Mutating a minibinder against a DUF370 protein

The target is a DUF370 domain-containing protein from Leptotrichiaceae, possibly one domain of a longer chain. Its site combines hydrophobic strand residues with aromatic, polar and charged residues from helices and loops.

The target sequence: MYIYIENNNFIPLKDIILIIEHSDFVKDKKNRDYLNKYRKKIIDLSRKEPRTIIMTNEFIYISSYTNRALKMRAEEMENLKNL

The starting minibinder, 66 residues long: DDDFSSDAKPSVDFAQVVVNLLRTSKMSPEEKRRVARKAMEIFKDDPNAAEVFSILMPFLQELDDD

A model of the two together, with the target as the first chain:
Amino acid sequence: MYIYIENNNFIPLKDIILIIEHSDFVKDKKNRDYLNKYRKKIIDLSRKEPRTIIMTNEFIYISSYTNRALKMRAEEMENLKNL
Amino acid sequence: DDDFSSDAKPSVDFAQVVVNLLRTSKMSPEEKRRVARKAMEIFKDDPNAAEVFSILMPFLQELDDD
């Protein structure tokens, strides 16, 4: 079961660890240092304004969709899985 | 990219970021537990799994102190 992020990118729902606002992520220097250290793990899908970071086991995705919108997609897909 | 040393521990660094984010977030304790347990499951076979767990387990215990 997959969720749509942005730019025809789909992530397996099971691989998602955390969905968080981009602004909350970048407030902390340790988090910014992580992004700089592991640039190869970053898949930036935002075209205009980064709003949400999606943390998975292999990659960190950056999306211009809001945190609320992406969390609602994940919850809706999880509910369909249970049906 | 040759800036990685043999001492690089991406999973440990990732776990520290996750705990830091959860400590400052307004997520419910149940959601925080789910995130931490998910991270532990994903990294259970990682070469540095013991260090990852040493970061995530104290956070889980903190949530359970109620």

Every structure and binding outcome here is a computed prediction, and none is a laboratory measurement. Each step mutates the best binder so far, the incumbent, and is compared with it.

1. What happens when helix 1 receives p.Phe14Leu + p.Val17Ile? Predicted binding is improved, and both mutations stay. The smaller Leu14 keeps the phenylalanine's contacts with target Tyr34 and Met55 but lets go of target Ile17. Binder Ile17, a carbon larger than valine, still meets target Phe25 and Tyr34 and now reaches Asn31. The redistributed hydrophobic bulk may fit better, though neither mutation can be credited alone.

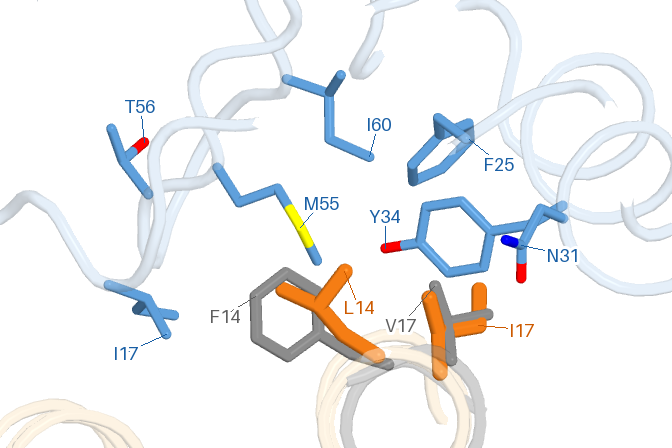
Binder p.Phe14Leu + p.Val17Ile near target Phe25, Asn31, Tyr34 and Met55, with old side chains gray, new ones orange and target residues blue. Each close-up shows one of several predicted models, with close polar atoms joined by dashes; the text follows the consensus of the predictions, so the two can differ.

2. How do amides fare in place of leucines on that helix, with p.Leu14Asn + p.Leu21Gln? The pair is predicted to be damaging and is dropped. Binder Asn14 hydrogen-bonds to target Tyr34, where leucine lay against Tyr34 and Met55. Binder Gln21 retains target Leu18 and Phe25 but loses Ile20 and Met55. The new bond may not repay the lost packing.

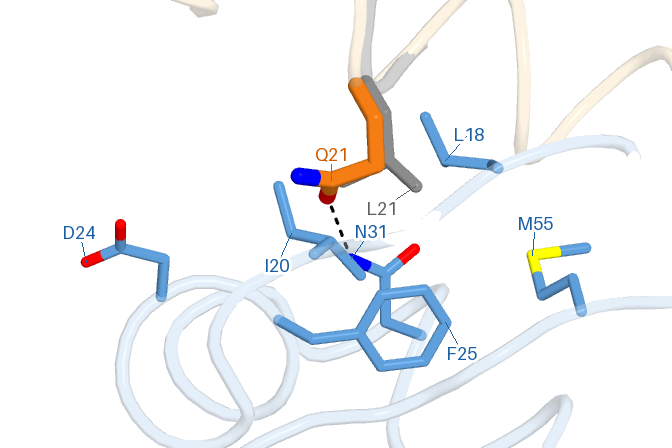
Binder p.Leu21Gln beside target Leu18, Ile20, Phe25 and Met55.

3. What about p.Asn20His + p.Asp66Gln, in helix 1 and at the C terminus? This is predicted to be advantageous and becomes the incumbent. Binder Asn20 only grazes target Lys30, whereas the histidine ring rests against Lys30 and Asp28 and hydrogen-bonds to the latter. Binder position 66 has no lasting contact in either form, so histidine is the likelier contributor.

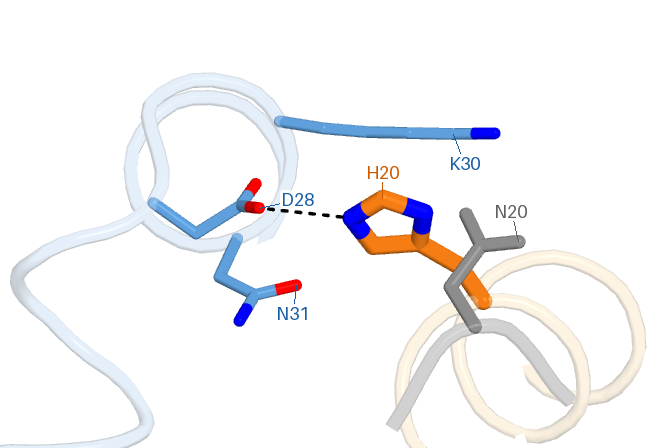
Binder p.Asn20His with target Asp28, Lys30 and Asn31.

4. What follows from p.Ile17Val + p.Val18Phe + p.Glu31Val, across helices 1 and 2? Predicted binding is greatly reduced, and the incumbent stands. Binder Val17 exchanges target Asn31 for Phe25. Binder Phe18 spreads from valine's partner, target Leu18, onto Ile17 and Met55, while binder Val35 loses target Ile17 and Leu18. The ring may crowd helix 2 away, although removing binder Glu31 also ends a faint contact with target Lys71.

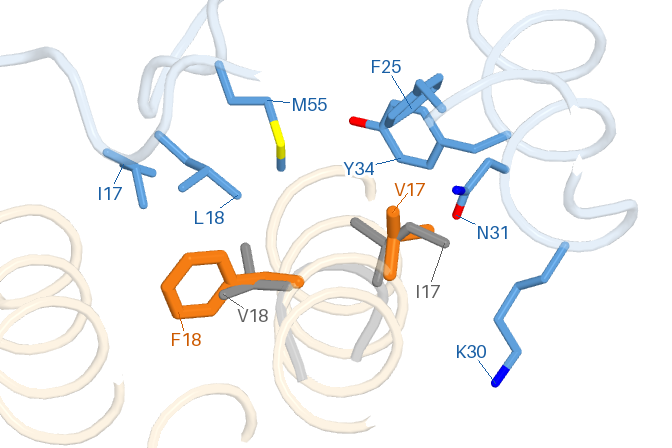
Binder p.Ile17Val + p.Val18Phe among target Ile17, Leu18, Phe25, Tyr34 and Met55.

5. How does helix 2 respond to p.Arg34Ala + p.Val35Ile + p.Phe43Tyr? The set is predicted to be tolerated, but without a gain it is not kept. Binder position 34 remains without a steady partner, and Ile35 covers target Ile17 and Leu18 just as valine does. Binder Tyr43 stays against target Asn57 and adds a hydrogen bond to its backbone, perhaps offset by binder Lys38 losing its bond to the backbone of target Lys14.

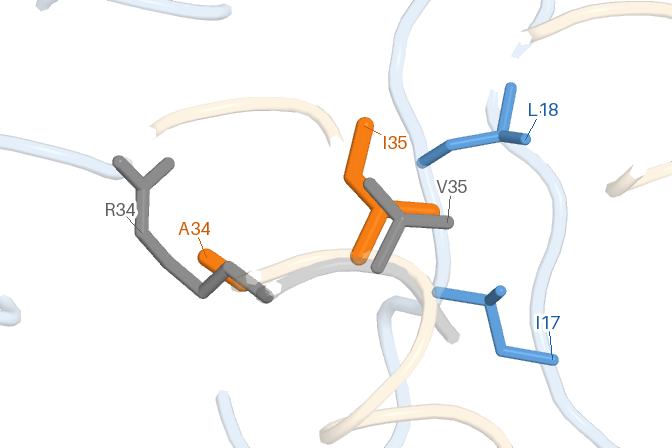
Binder p.Arg34Ala + p.Val35Ile with target Ile17 and Leu18.

6. What would you expect of p.Asp2Pro + p.Leu21Asn + p.Val52Thr? Predicted binding is improved, and all three are carried forward. Binder positions 2, in a loop, and 52, in helix 3, stay clear of lasting contact. Binder Asn21 keeps target Phe25, trades Leu18 for Ile20 and hydrogen-bonds to Asn31. A short amide plausibly suits this border between hydrophobic and polar surface.

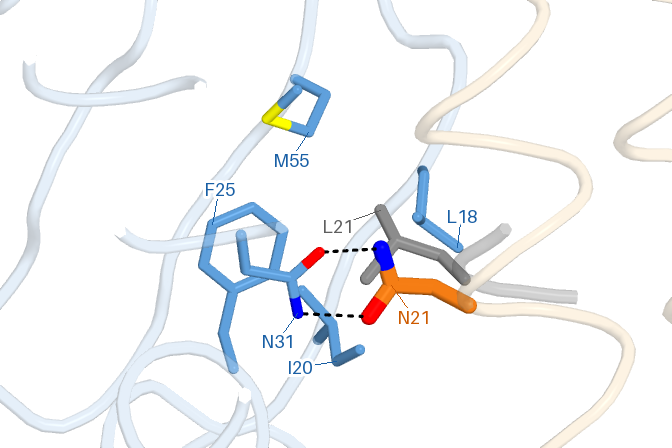
Binder p.Leu21Asn beside target Leu18, Ile20, Phe25 and Asn31.

7. What do aromatic rings in helices 1 and 2 bring, with p.Ile17Trp + p.Ile42Tyr? They are predicted to be severely damaging and are discarded. Binder Trp17 leaves target Lys30, extends over Leu18, Ile20, Phe25 and Met55, and hydrogen-bonds to Asn31. Binder Tyr42 bonds to the backbone of target Asn57 but loses Asp15 and Ile17. The added bulk may disturb how the helices sit, despite the tryptophan's wide reach.

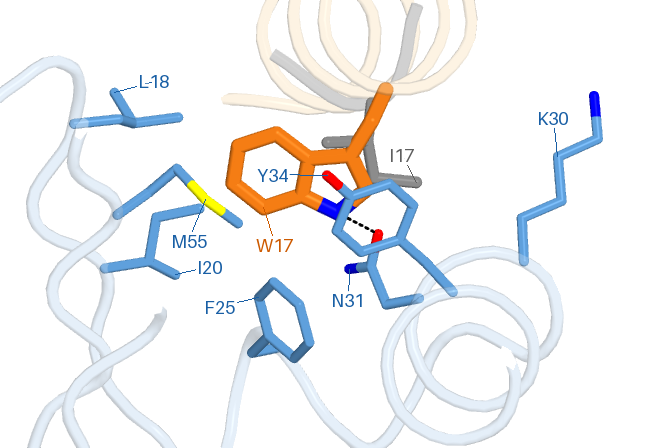
Binder p.Ile17Trp among target Leu18, Ile20, Phe25, Asn31, Tyr34 and Met55.

8. Where does p.Asp3Gly + p.Asn21Gln + p.Lys38Leu lead? Predicted binding is reduced, so the incumbent remains. Binder loop position 3 has no stable partner either way, and Gln21 preserves the asparagine's contacts while adding target Leu18. In helix 2, however, binder Lys38 hydrogen-bonds to the backbone of target Leu13 and Ile16, which a leucine side chain cannot do. That loss seems the likeliest cause.

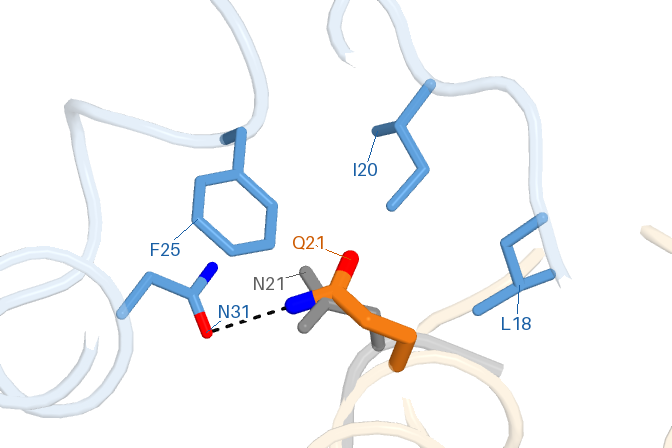
Binder p.Asn21Gln with target Leu18, Ile20, Phe25 and Asn31.

9. And smaller side chains at the N terminus and in helix 2, with p.Asp1Ser + p.Ile42Val? The pair is predicted to be advantageous and is adopted. Binder position 1 makes no steady contact before or after. Binder Val42 holds target Ile17 and Asn57 while releasing Asp15, and binder Phe43 now settles against target Ile17 and Asn57 too. Trimming one side chain may make room for its neighbor.

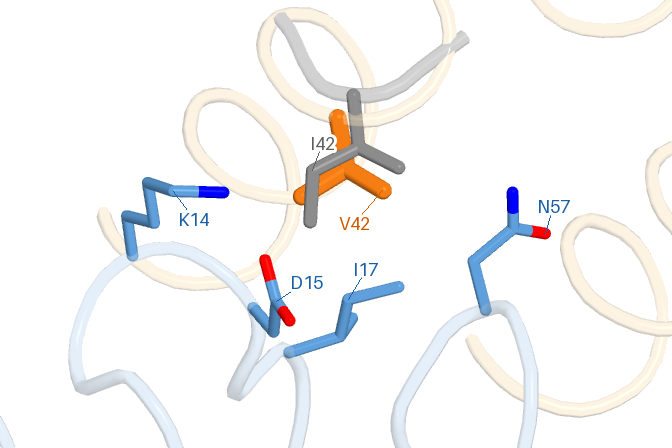
Binder p.Ile42Val near target Lys14, Asp15, Ile17 and Asn57.

10. What comes of three new leucines, p.Ala8Leu + p.Ala39Leu + p.Phe43Leu? Predicted binding is essentially unchanged, and none is retained. Binder Leu8, in a loop, and Leu39, in helix 2, firm up the alanines' glancing contacts with target Tyr38 and Ile17, respectively. Binder Leu43 loses target Ile17 and merely brushes Asn57. Gains and losses may cancel, or these contacts may matter little.

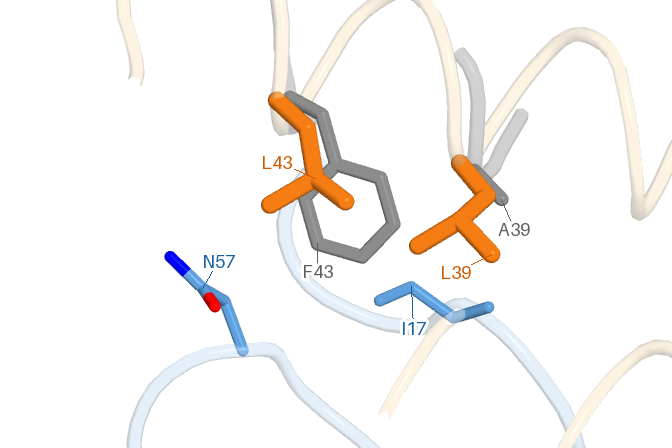
Binder p.Ala39Leu + p.Phe43Leu beside target Ile17 and Asn57.

11. How does the design take p.Lys38Glu + p.Asp46Glu? These mutations are predicted to be damaging and are left behind. In a binder loop, Glu46 turns a marginal contact with target Asn57 into a hydrogen bond. Binder Glu38, though, loses the lysine's hold on target Leu13, Lys14 and Ile16, and binder Val35 parts from target Ile17 and Leu18. A carboxylate cannot donate hydrogen bonds to backbone carbonyls, which probably contributes.

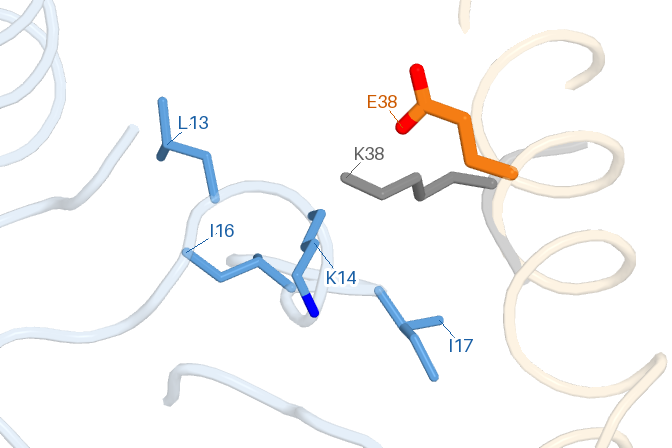
Binder p.Lys38Glu with target Leu13, Lys14, Ile16 and Ile17.

12. What is the effect of p.Leu14Asn + p.Leu22Phe + p.Lys38Arg? Predicted binding is sharply reduced, and the incumbent holds. The binder shifts on the target, and its helix 1 positions 14 and 22 swap their light contacts for others just as light. Binder Arg38 keeps the positive charge but lies against target Asn57, without the lysine's backbone bonds. With the whole binder displaced, no single mutation can be blamed.

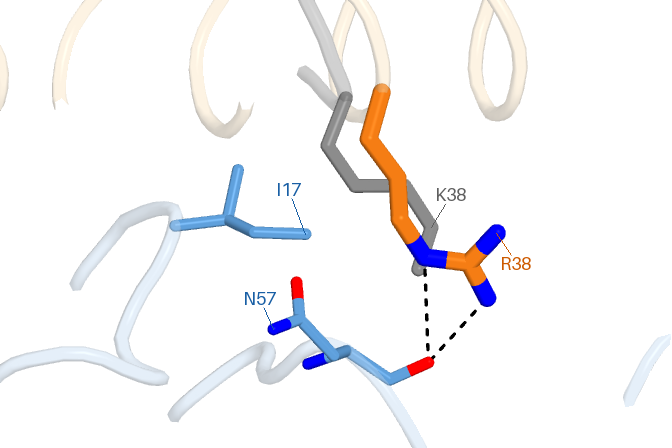
Binder p.Lys38Arg near target Ile17 and Asn57, with the old binder laid onto the new pose.

13. What about p.Lys9Arg + p.Ile17Asp, just before and within helix 1? The combination is predicted to be highly damaging and is rejected. The variant cannot be placed reliably, so its contacts are unknown. In the incumbent, Lys9 only skims target Tyr38, while binder Ile17 sits against target Phe25, Lys30 and Tyr34. The cost of burying a charge beside those rings is a plausible explanation.

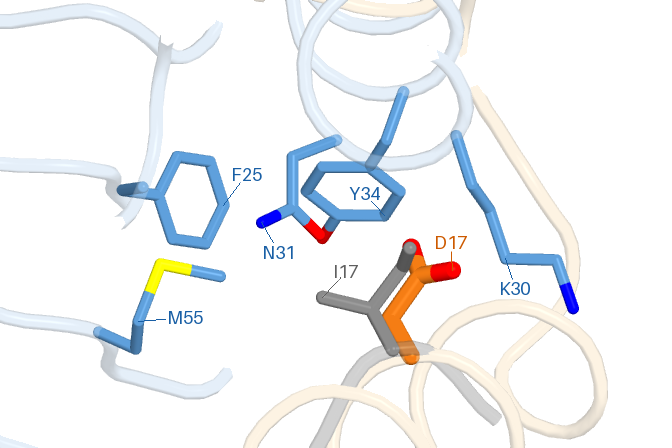
Binder p.Ile17Asp near target Phe25, Lys30 and Tyr34, with the variant laid onto the earlier design's pose.

14. How does p.Ile17Met + p.Lys38Glu compare? Predicted binding is reduced, and neither mutation stays. Binder Met17 keeps target Phe25 and Tyr34, exchanging Lys30 for Asn31, while binder Glu38 again forfeits the lysine's backbone bonds. Since step 11 shares both the glutamate and the outcome, suspicion falls there, leaving methionine's own effect open.

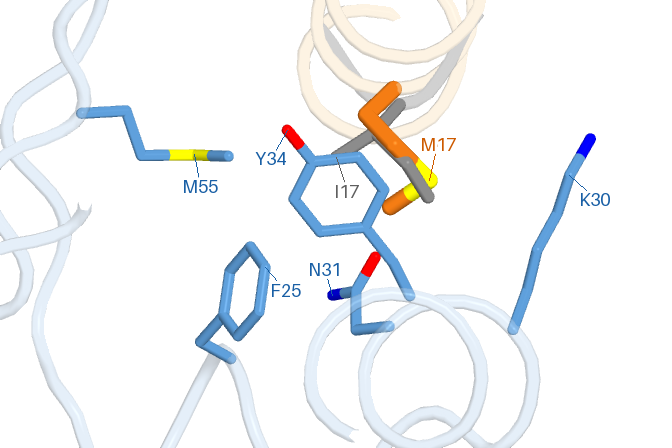
Binder p.Ile17Met among target Phe25, Lys30, Asn31 and Tyr34.

15. What does p.Leu14Glu + p.Phe43Leu do? It is predicted to be tolerated, without displacing the incumbent. Binder Leu14 by now has only slight contacts, and the glutamate leans on target Met55. Binder Leu43 here maintains the phenylalanine's contacts with target Ile17 and Asn57. Position 14 may be exposed enough in this design to accept a charge.

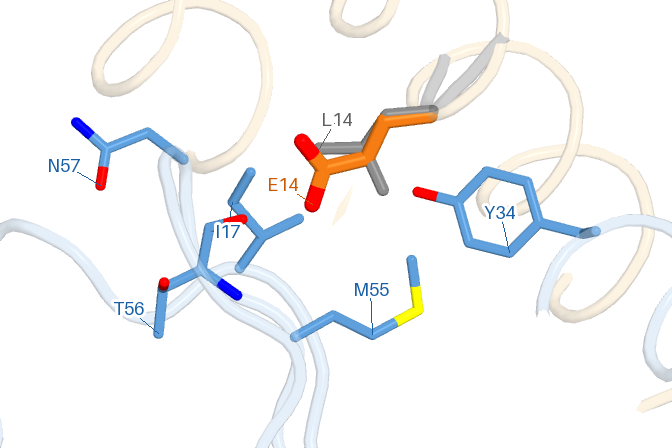
Binder p.Leu14Glu with target Ile17, Tyr34, Met55, Thr56 and Asn57.

16. What results from p.Leu22Phe + p.Val42Leu, in helices 1 and 2? The pair is predicted to be damaging and is set aside. Binder Phe22 loses the leucine's tenuous contact with target Leu18. Binder Leu42 adds target Asp15 to Ile17 and Asn57, recalling the isoleucine replaced in step 9, while binder Val18 loses target Ile17. Position 42 may prefer a smaller residue, but the contacts do not settle the cause.

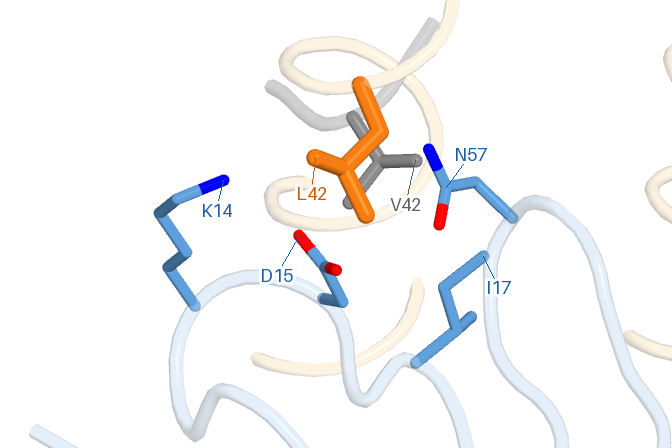
Binder p.Val42Leu beside target Lys14, Asp15, Ile17 and Asn57.

The best design overall is the incumbent from step 9, whose predicted binding is greatly improved over the start and whose interface is modelled with confidence. It carries p.Asp1Ser + p.Asp2Pro + p.Phe14Leu + p.Val17Ile + p.Asn20His + p.Leu21Asn + p.Ile42Val + p.Val52Thr + p.Asp66Gln.

Its sequence: SPDFSSDAKPSVDLAQIVVHNLRTSKMSPEEKRRVARKAMEVFKDDPNAAETFSILMPFLQELDDQ

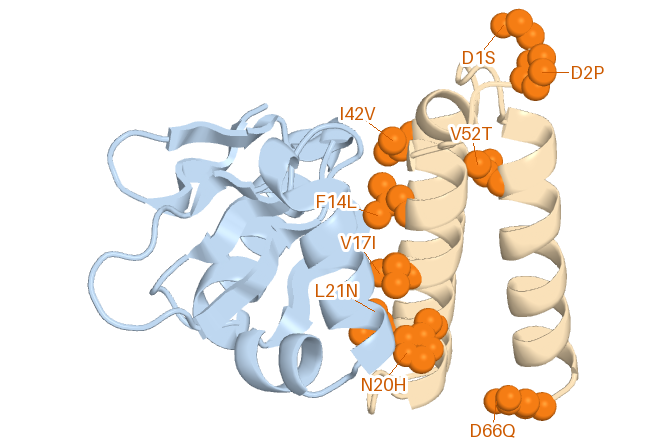
The whole final complex, with the target pale blue, the binder pale orange and side chains that differ from the start as orange spheres.

So what does this target want from a binder? Because the mutations come in groups, each preference is an inference. On binder helix 1, the predictions favor a medium-sized hydrophobic residue, isoleucine, at 17 against target Phe25 and Tyr34. Beside it they favor hydrogen-bonding side chains: histidine at 20 for target Asp28, and asparagine at 21 for target Asn31. Binder Pro10 and Asp13, never varied, meet target Tyr38, and the aspartate forms a salt bridge with target Lys37.

On binder helix 2, the predictions favor lysine at 38 to bond with the target backbone, as every variant replacing it fares worse. Around it they favor compact hydrophobic residues over target Ile17: valine or isoleucine at 35, and valine at 42. Binder Glu31 pairs with target Lys71, while binder position 43 accepts phenylalanine, tyrosine or leucine.

The predictions argue against aspartate at binder position 17, against aromatic bulk at 17, 18, 22 or 42 and, less clearly, against asparagine at 14 and glutamine at 21. Overall they favor modest side chains that let both helices rest on the target together.